Interviewer: What surface of the target does the binder cover?

Designer: It covers a helical stretch of Chromobox homolog 1 from Paramuricea clavata, plus the loop that follows, a mix of nonpolar and polar side chains. All structures and outcomes here are computed predictions, with no affinity measurements behind them.

Interviewer: The target sequence is MNPANGQEVDQVSGFERGLEAEKILGATEVDNEIHFLVKWKGSDDADLVLAKECNTKCPQTVIKFYEDRVTWIQKNEDDGDKDEE

The starting 93-residue minibinder is SSAIEEFLELIAEIIREMRKTSPSQGEKAAGRILKKLRQFAKKVKDASPEEKEQVKEYMKRFFEALARRMPLDDEEAREEFREQMREIIEELR

In silico complex, binder last:
């Protein structure tokens, strides 16, 4: 289509800026692909990043997210309902 | 790299299945999960020794959480589930 498609969502992700993942705040599914909301070390922002990319670039962060949330990965909404860490 | 990535994808699949499982069907779900884990272990048996060791570390972490969360009423059934998961890790030698 045209460049208006998806460019305004986010700029380059923290990986492309050389940042390290601090933790995953939540997960959602887009087009049958899981995406993680990644919080970056030393930054206030977070990005949605394709899970396949996170599995490659920060697998330790991914396994910790799953380890803590075996029963609470939600597919359709609500991506961070727990108050407590 | 590919083995760890495939394991992380399998974890997502397992968690999806657990969310669909009523507590009364925990033993059936445990059996299906073990079947998936065994198929994964067979698939990665040709991975490099380094990849296998990395996968085993991720398995140990996930299996502990999984054993705690499976809706199994009987302590004997839960221990059997743990034992079978230990066997799967041993198959990655």
């Amino acid at each position: 289509m045209n460049p208006a498609n998806g460019q305004e969502v986010d700029q380059v992700s923290g990986f492309e800026r050389g940042l390290e993942a601090e933790k995953i705040l939540g997960a959602t599914e887009v087009d049958n692909e899981i995406h993680f909301l990644v919080k970056w070390k030393g930054s206030d922002d977070a990005d949605l990043v394709l899970a396949k990319e996170c599995n490659t670039k920060c697998p330790q962060t991914v396994i910790k997210f799953y380890e803590d949330r075996v029963t609470w990965i939600q597919k359709n909404e609500d991506d961070g309902d727990k108050d407590e860490e | 790299s590919s083995a760890i990535e495939e394991f992380l994808e399998l974890i997502a699949e397992i968690i999806r299945e657990m969310r669909k499982t009523s507590p009364s069907q925990g033993e059936k779900a445990a059996g299906r999960i073990l079947k998936k884990l065994r198929q994964f272990a067979k698939k990665v048996k040709d991975a490099s020794p380094e990849e296998k060791e990395q996968v085993k570390e991720y398995m140990k972490r996930f299996f502990e959480a999984l054993a705690r969360r499976m809706p199994l009423d009987d302590e004997e059934a839960r221990e059997e589930f743990r034992e079978q998961m230990r066997e799967i890790i041993e198959e990655l030698r």

What happens with the binder swaps L8T, E9D and A12Y?

Designer: The modelled interface deteriorates sharply against the start, our reference. L8 in helix 1 lies against the target's N55, P59, V62, I63 and Y66, while E9 and A12 only graze the surface. The variant has no reliable pose. Threonine may cover that largely nonpolar patch poorly, though any of the swaps could contribute.

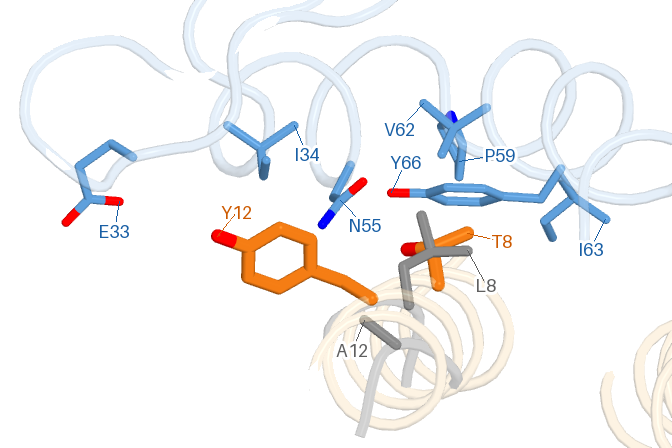
L8T and A12Y near target N55, V62, I63 and Y66, with old side chains gray, new ones orange and target residues blue. Here and below, any dashes link polar atoms that lie close in one sampled model; the text counts only contacts that most of the models share.

Interviewer: And L8N, R19H and R61E?

Designer: That design is expected to be a far weaker binder, and its placement is uncertain. Besides making position 8 polar, it replaces R19, which touches target I73 and Q74, and reverses the charge of R61 in helix 3, the salt-bridge partner of target E67.

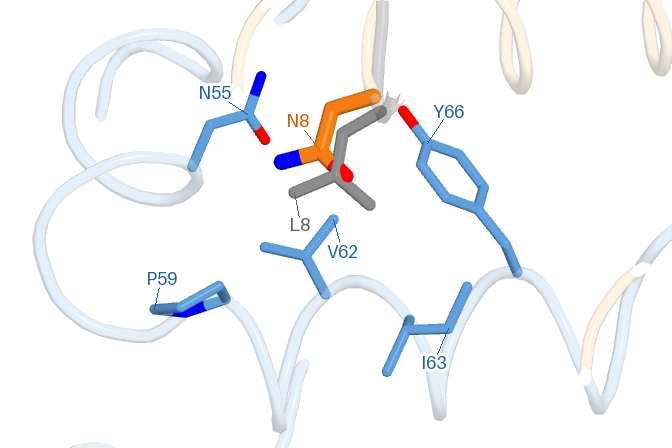
L8N laid onto the earlier pose, beside target P59, V62, I63 and Y66.

Interviewer: What about F62Y, A65Q and R69K in helix 3?

Designer: The modelled interface deteriorates badly, leaving no dependable pose. In the reference, binder F62 and R69 rest on target V70, and A65 brushes it. Extra polar groups beside that valine may be unwelcome.

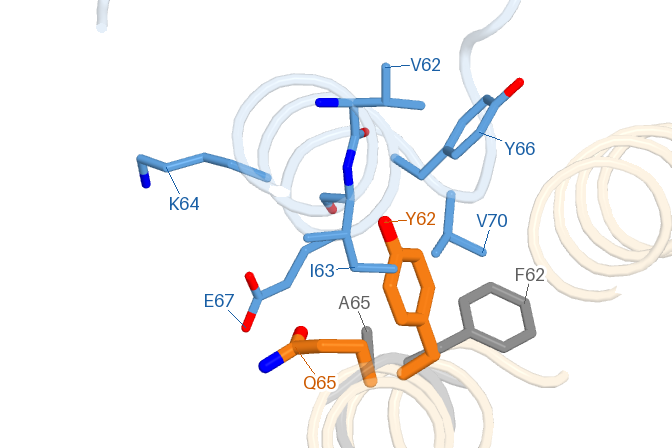
F62Y and A65Q laid onto the earlier pose, near target Y66, E67 and V70.

Interviewer: How does T21S do alone?

Designer: Predicted binding is essentially unchanged, so the reference stays. Neither threonine nor serine at this binder loop position keeps steady contact with the target.

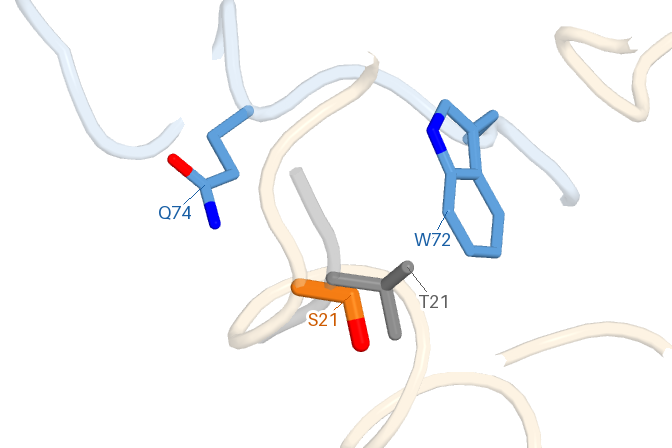
T21S with target W72 and Q74.

Interviewer: And R19Q?

Designer: It is expected to be a stronger binder and becomes the reference. Arginine at this helix 1 position leans on target I73 and Q74, whereas glutamine meets W72. The shorter, neutral side chain may sit more easily by the tryptophan's broad ring.

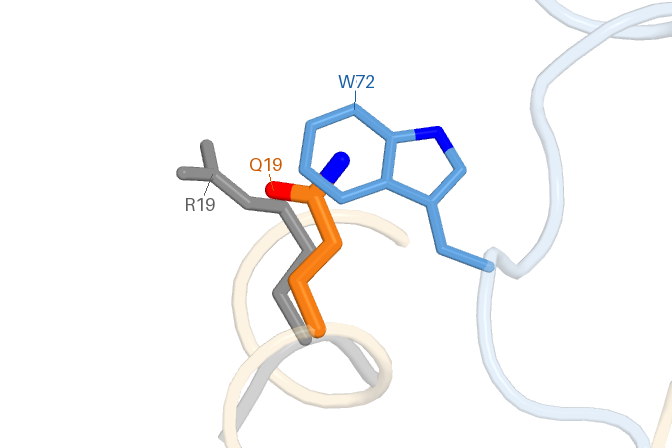
R19Q near target W72, with the old binder laid onto the new pose.

Interviewer: What does M18I do next door?

Designer: The modelled interface improves, and the swap carries forward. Methionine touches target V70, while isoleucine reaches W72, perhaps offering the ring a firmer nonpolar surface. Binder R69 also gains a backbone hydrogen bond to W72, although L8 loses contact with target Y66.

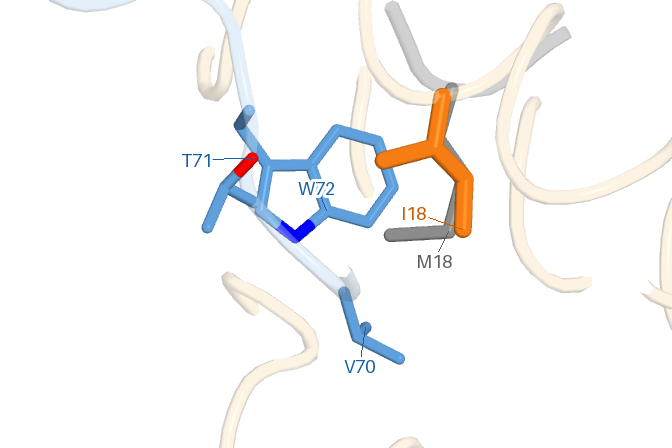
M18I beside target V70, T71 and W72.

Interviewer: What about E5L, R61H and M70Y?

Designer: Expect a much weaker binder, with no trustworthy pose. The swaps remove E5's hydrogen bond to target T56 and the arginine that pairs with E67, and put a bulky ring where binder M70 meets W72. Their effects can't be separated.

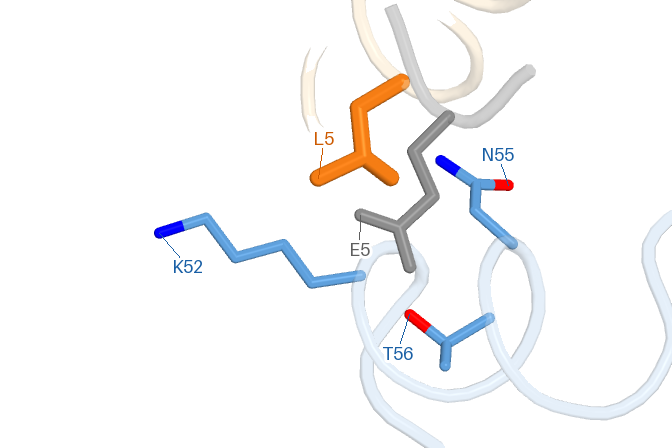
E5L near target K52, N55 and T56.

Interviewer: And E5G with R61D?

Designer: The modelled interface deteriorates severely, and the binder's position is unresolved. Glycine has no side chain to bond with target T56 and tends to loosen helices, while aspartate would bring negative charge toward target E67.

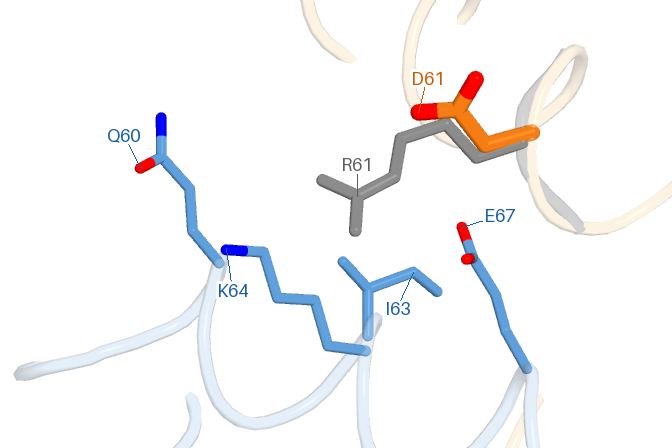
R61D near target Q60, I63, K64 and E67.

Interviewer: How about E9R, P23L and A29L?

Designer: This design is expected to bind far more weakly, and no convincing pose emerges. In the reference, the binder's loop residue P23 and helix 2 residue A29 both touch target W72, so leucines might crowd it. Arginine at position 9 could also repel target K52.

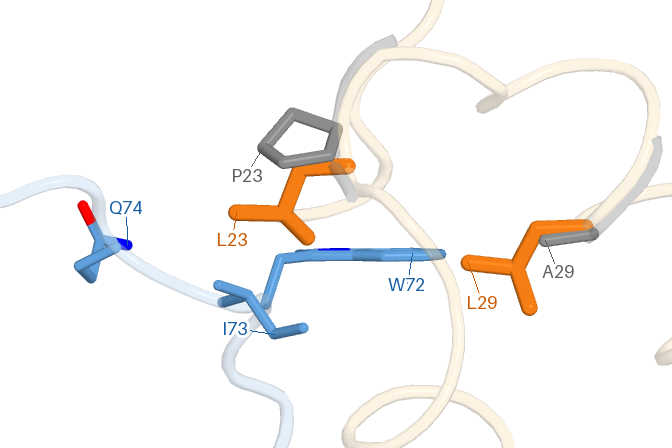
P23L and A29L laid onto the earlier pose, near target W72, I73 and Q74.

Interviewer: What if T21S comes with S22R and A65V?

Designer: The modelled interface improves, making this the reference. Binder position 21 touches target W72 before and after, and R22 only skims it. V65 keeps alanine's contact with target E67 and adds V70, while binder I11 gains target I63. Valine's extra nonpolar bulk is a plausible reason, but it isn't tested alone.

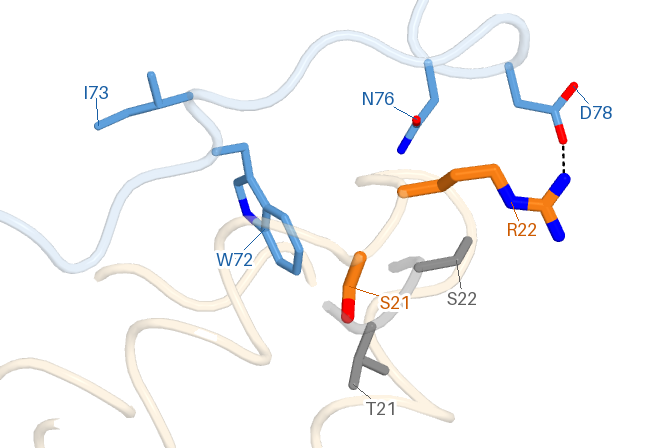
S22R and T21S near target W72 and I73.

Interviewer: And L8I, K20G and Q39A?

Designer: A much weaker binder is predicted. I8 keeps leucine's partners and adds target Y66, while binder R61 loses target I63. Positions 20 and 39 make no lasting target contact either way. The contacts don't explain so large a drop; isoleucine's branching or glycine in helix 1 might matter.

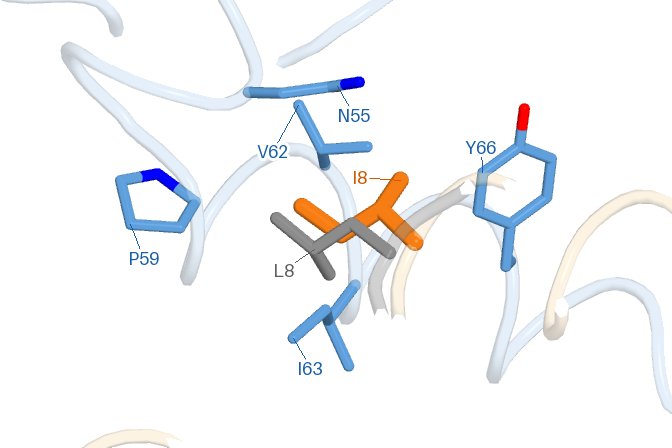
L8I among target N55, P59, V62, I63 and Y66.

Interviewer: What happens with E5L and R61E?

Designer: The modelled interface deteriorates markedly. L5 still touches target N55 but loses T56 and its hydrogen bond. E61 loses target I63 and puts a like charge beside E67, replacing the salt bridge. Repulsion is a likely contributor, though both swaps remove a polar interaction.

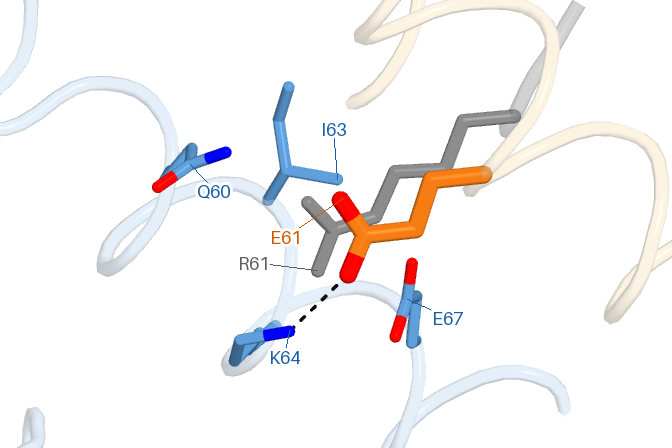
R61E beside target I63, K64 and E67.

Interviewer: And L8H by itself?

Designer: It is expected to be a far weaker binder. Histidine hydrogen-bonds to target Y66 but gives up leucine's packing on N55, P59, V62 and I63. The pose shifts: binder I18 gains V70, but E5, I11 and A12 lose contacts. This lone swap suggests that a hydrogen bond can't replace a snug nonpolar fit here.

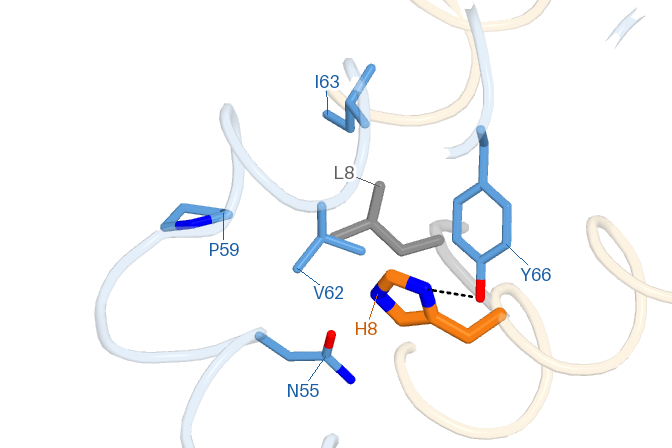
L8H with target P59, V62, I63 and Y66.

Interviewer: What about L8A with F62I?

Designer: The modelled interface deteriorates greatly, with no credible pose. Both swaps shrink nonpolar side chains, which could leave gaps over the target's P59, V62 and I63 patch and beside its V70.

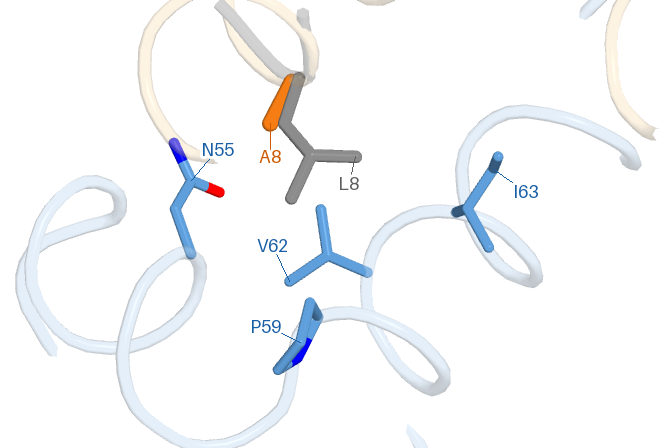
L8A laid onto the earlier pose, near target N55, P59, V62 and I63.

Interviewer: How do E5D and A29V fare?

Designer: Together they give what is expected to be a stronger binder, the new reference. D5 trades glutamate's hydrogen bond to target T56 for one to N55, plus a salt bridge with K52. V29 keeps alanine's contact with W72. Binder I18 gains target V70 and F62 gains I63 and Y66, while I11 loses I63. Charge pairing and fuller packing may both help.

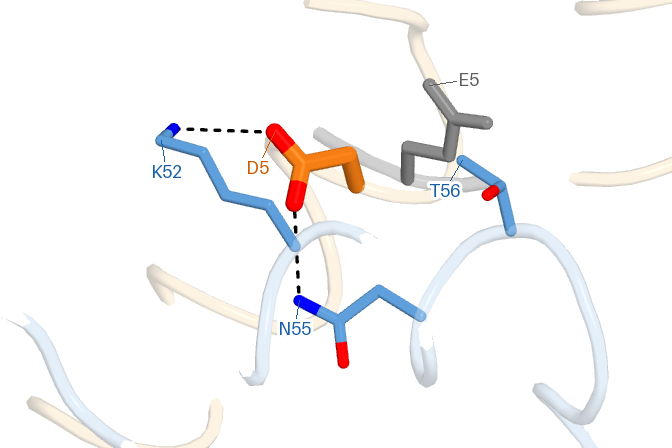
E5D with target K52, N55 and T56.

Interviewer: And L66V in helix 3?

Designer: The modelled interface deteriorates, so the reference stands. Valine sits against target V70, which leucine hardly reaches, but binder I18 loses V70 and Y58 loses its hydrogen bond to the backbone of target Q60. The local gain seems to disturb the wider fit.

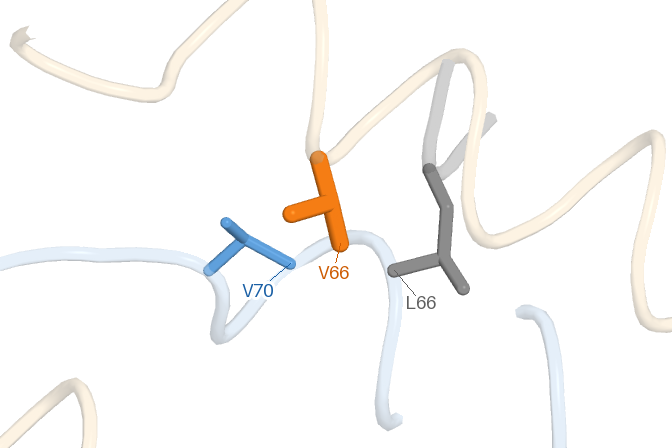
L66V beside target V70.

Interviewer: Which design is best overall?

Designer: The one carrying E5D, M18I, R19Q, T21S, S22R, A29V and A65V. It is expected to be a far stronger binder than the start, and its interface is confidently modelled. Its sequence is SSAIDEFLELIAEIIREIQKSRPSQGEKVAGRILKKLRQFAKKVKDASPEEKEQVKEYMKRFFEVLARRMPLDDEEAREEFREQMREIIEELR

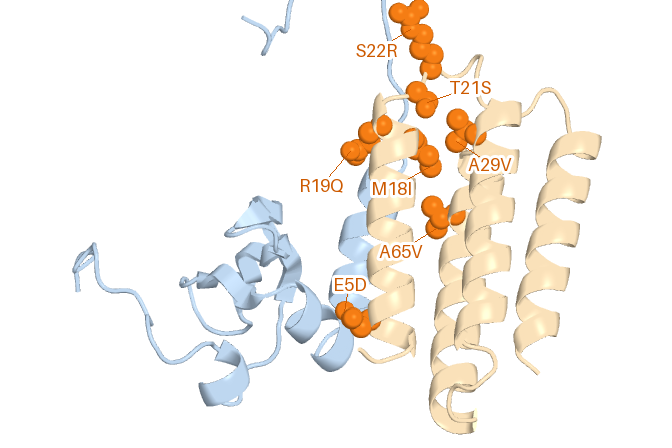
The final complex, with the target pale blue, the binder pale orange and side chains that differ from the start as orange spheres.

Interviewer: So what does this target want from a binder?

Designer: The predictions favor nonpolar cover along its helix: leucine at binder position 8 over P59, V62 and I63, I11 and I15 against Y66, and F62 and V65 against V70. They favor surrounding target W72 with the binder's I18, S21, P23, V29, M70 and P71, with neutral Q19 nearby.

Among polar contacts, they favor acidic residues at binder positions 5 and 9 facing target K52, arginine at 61 facing E67, and Y58 bonding to the backbone of Q60. They argue against histidine at 8 and valine at 66. Other replacements for L8, loss of R61 and leucines at 23 and 29 also look risky, though that evidence comes from combined swaps.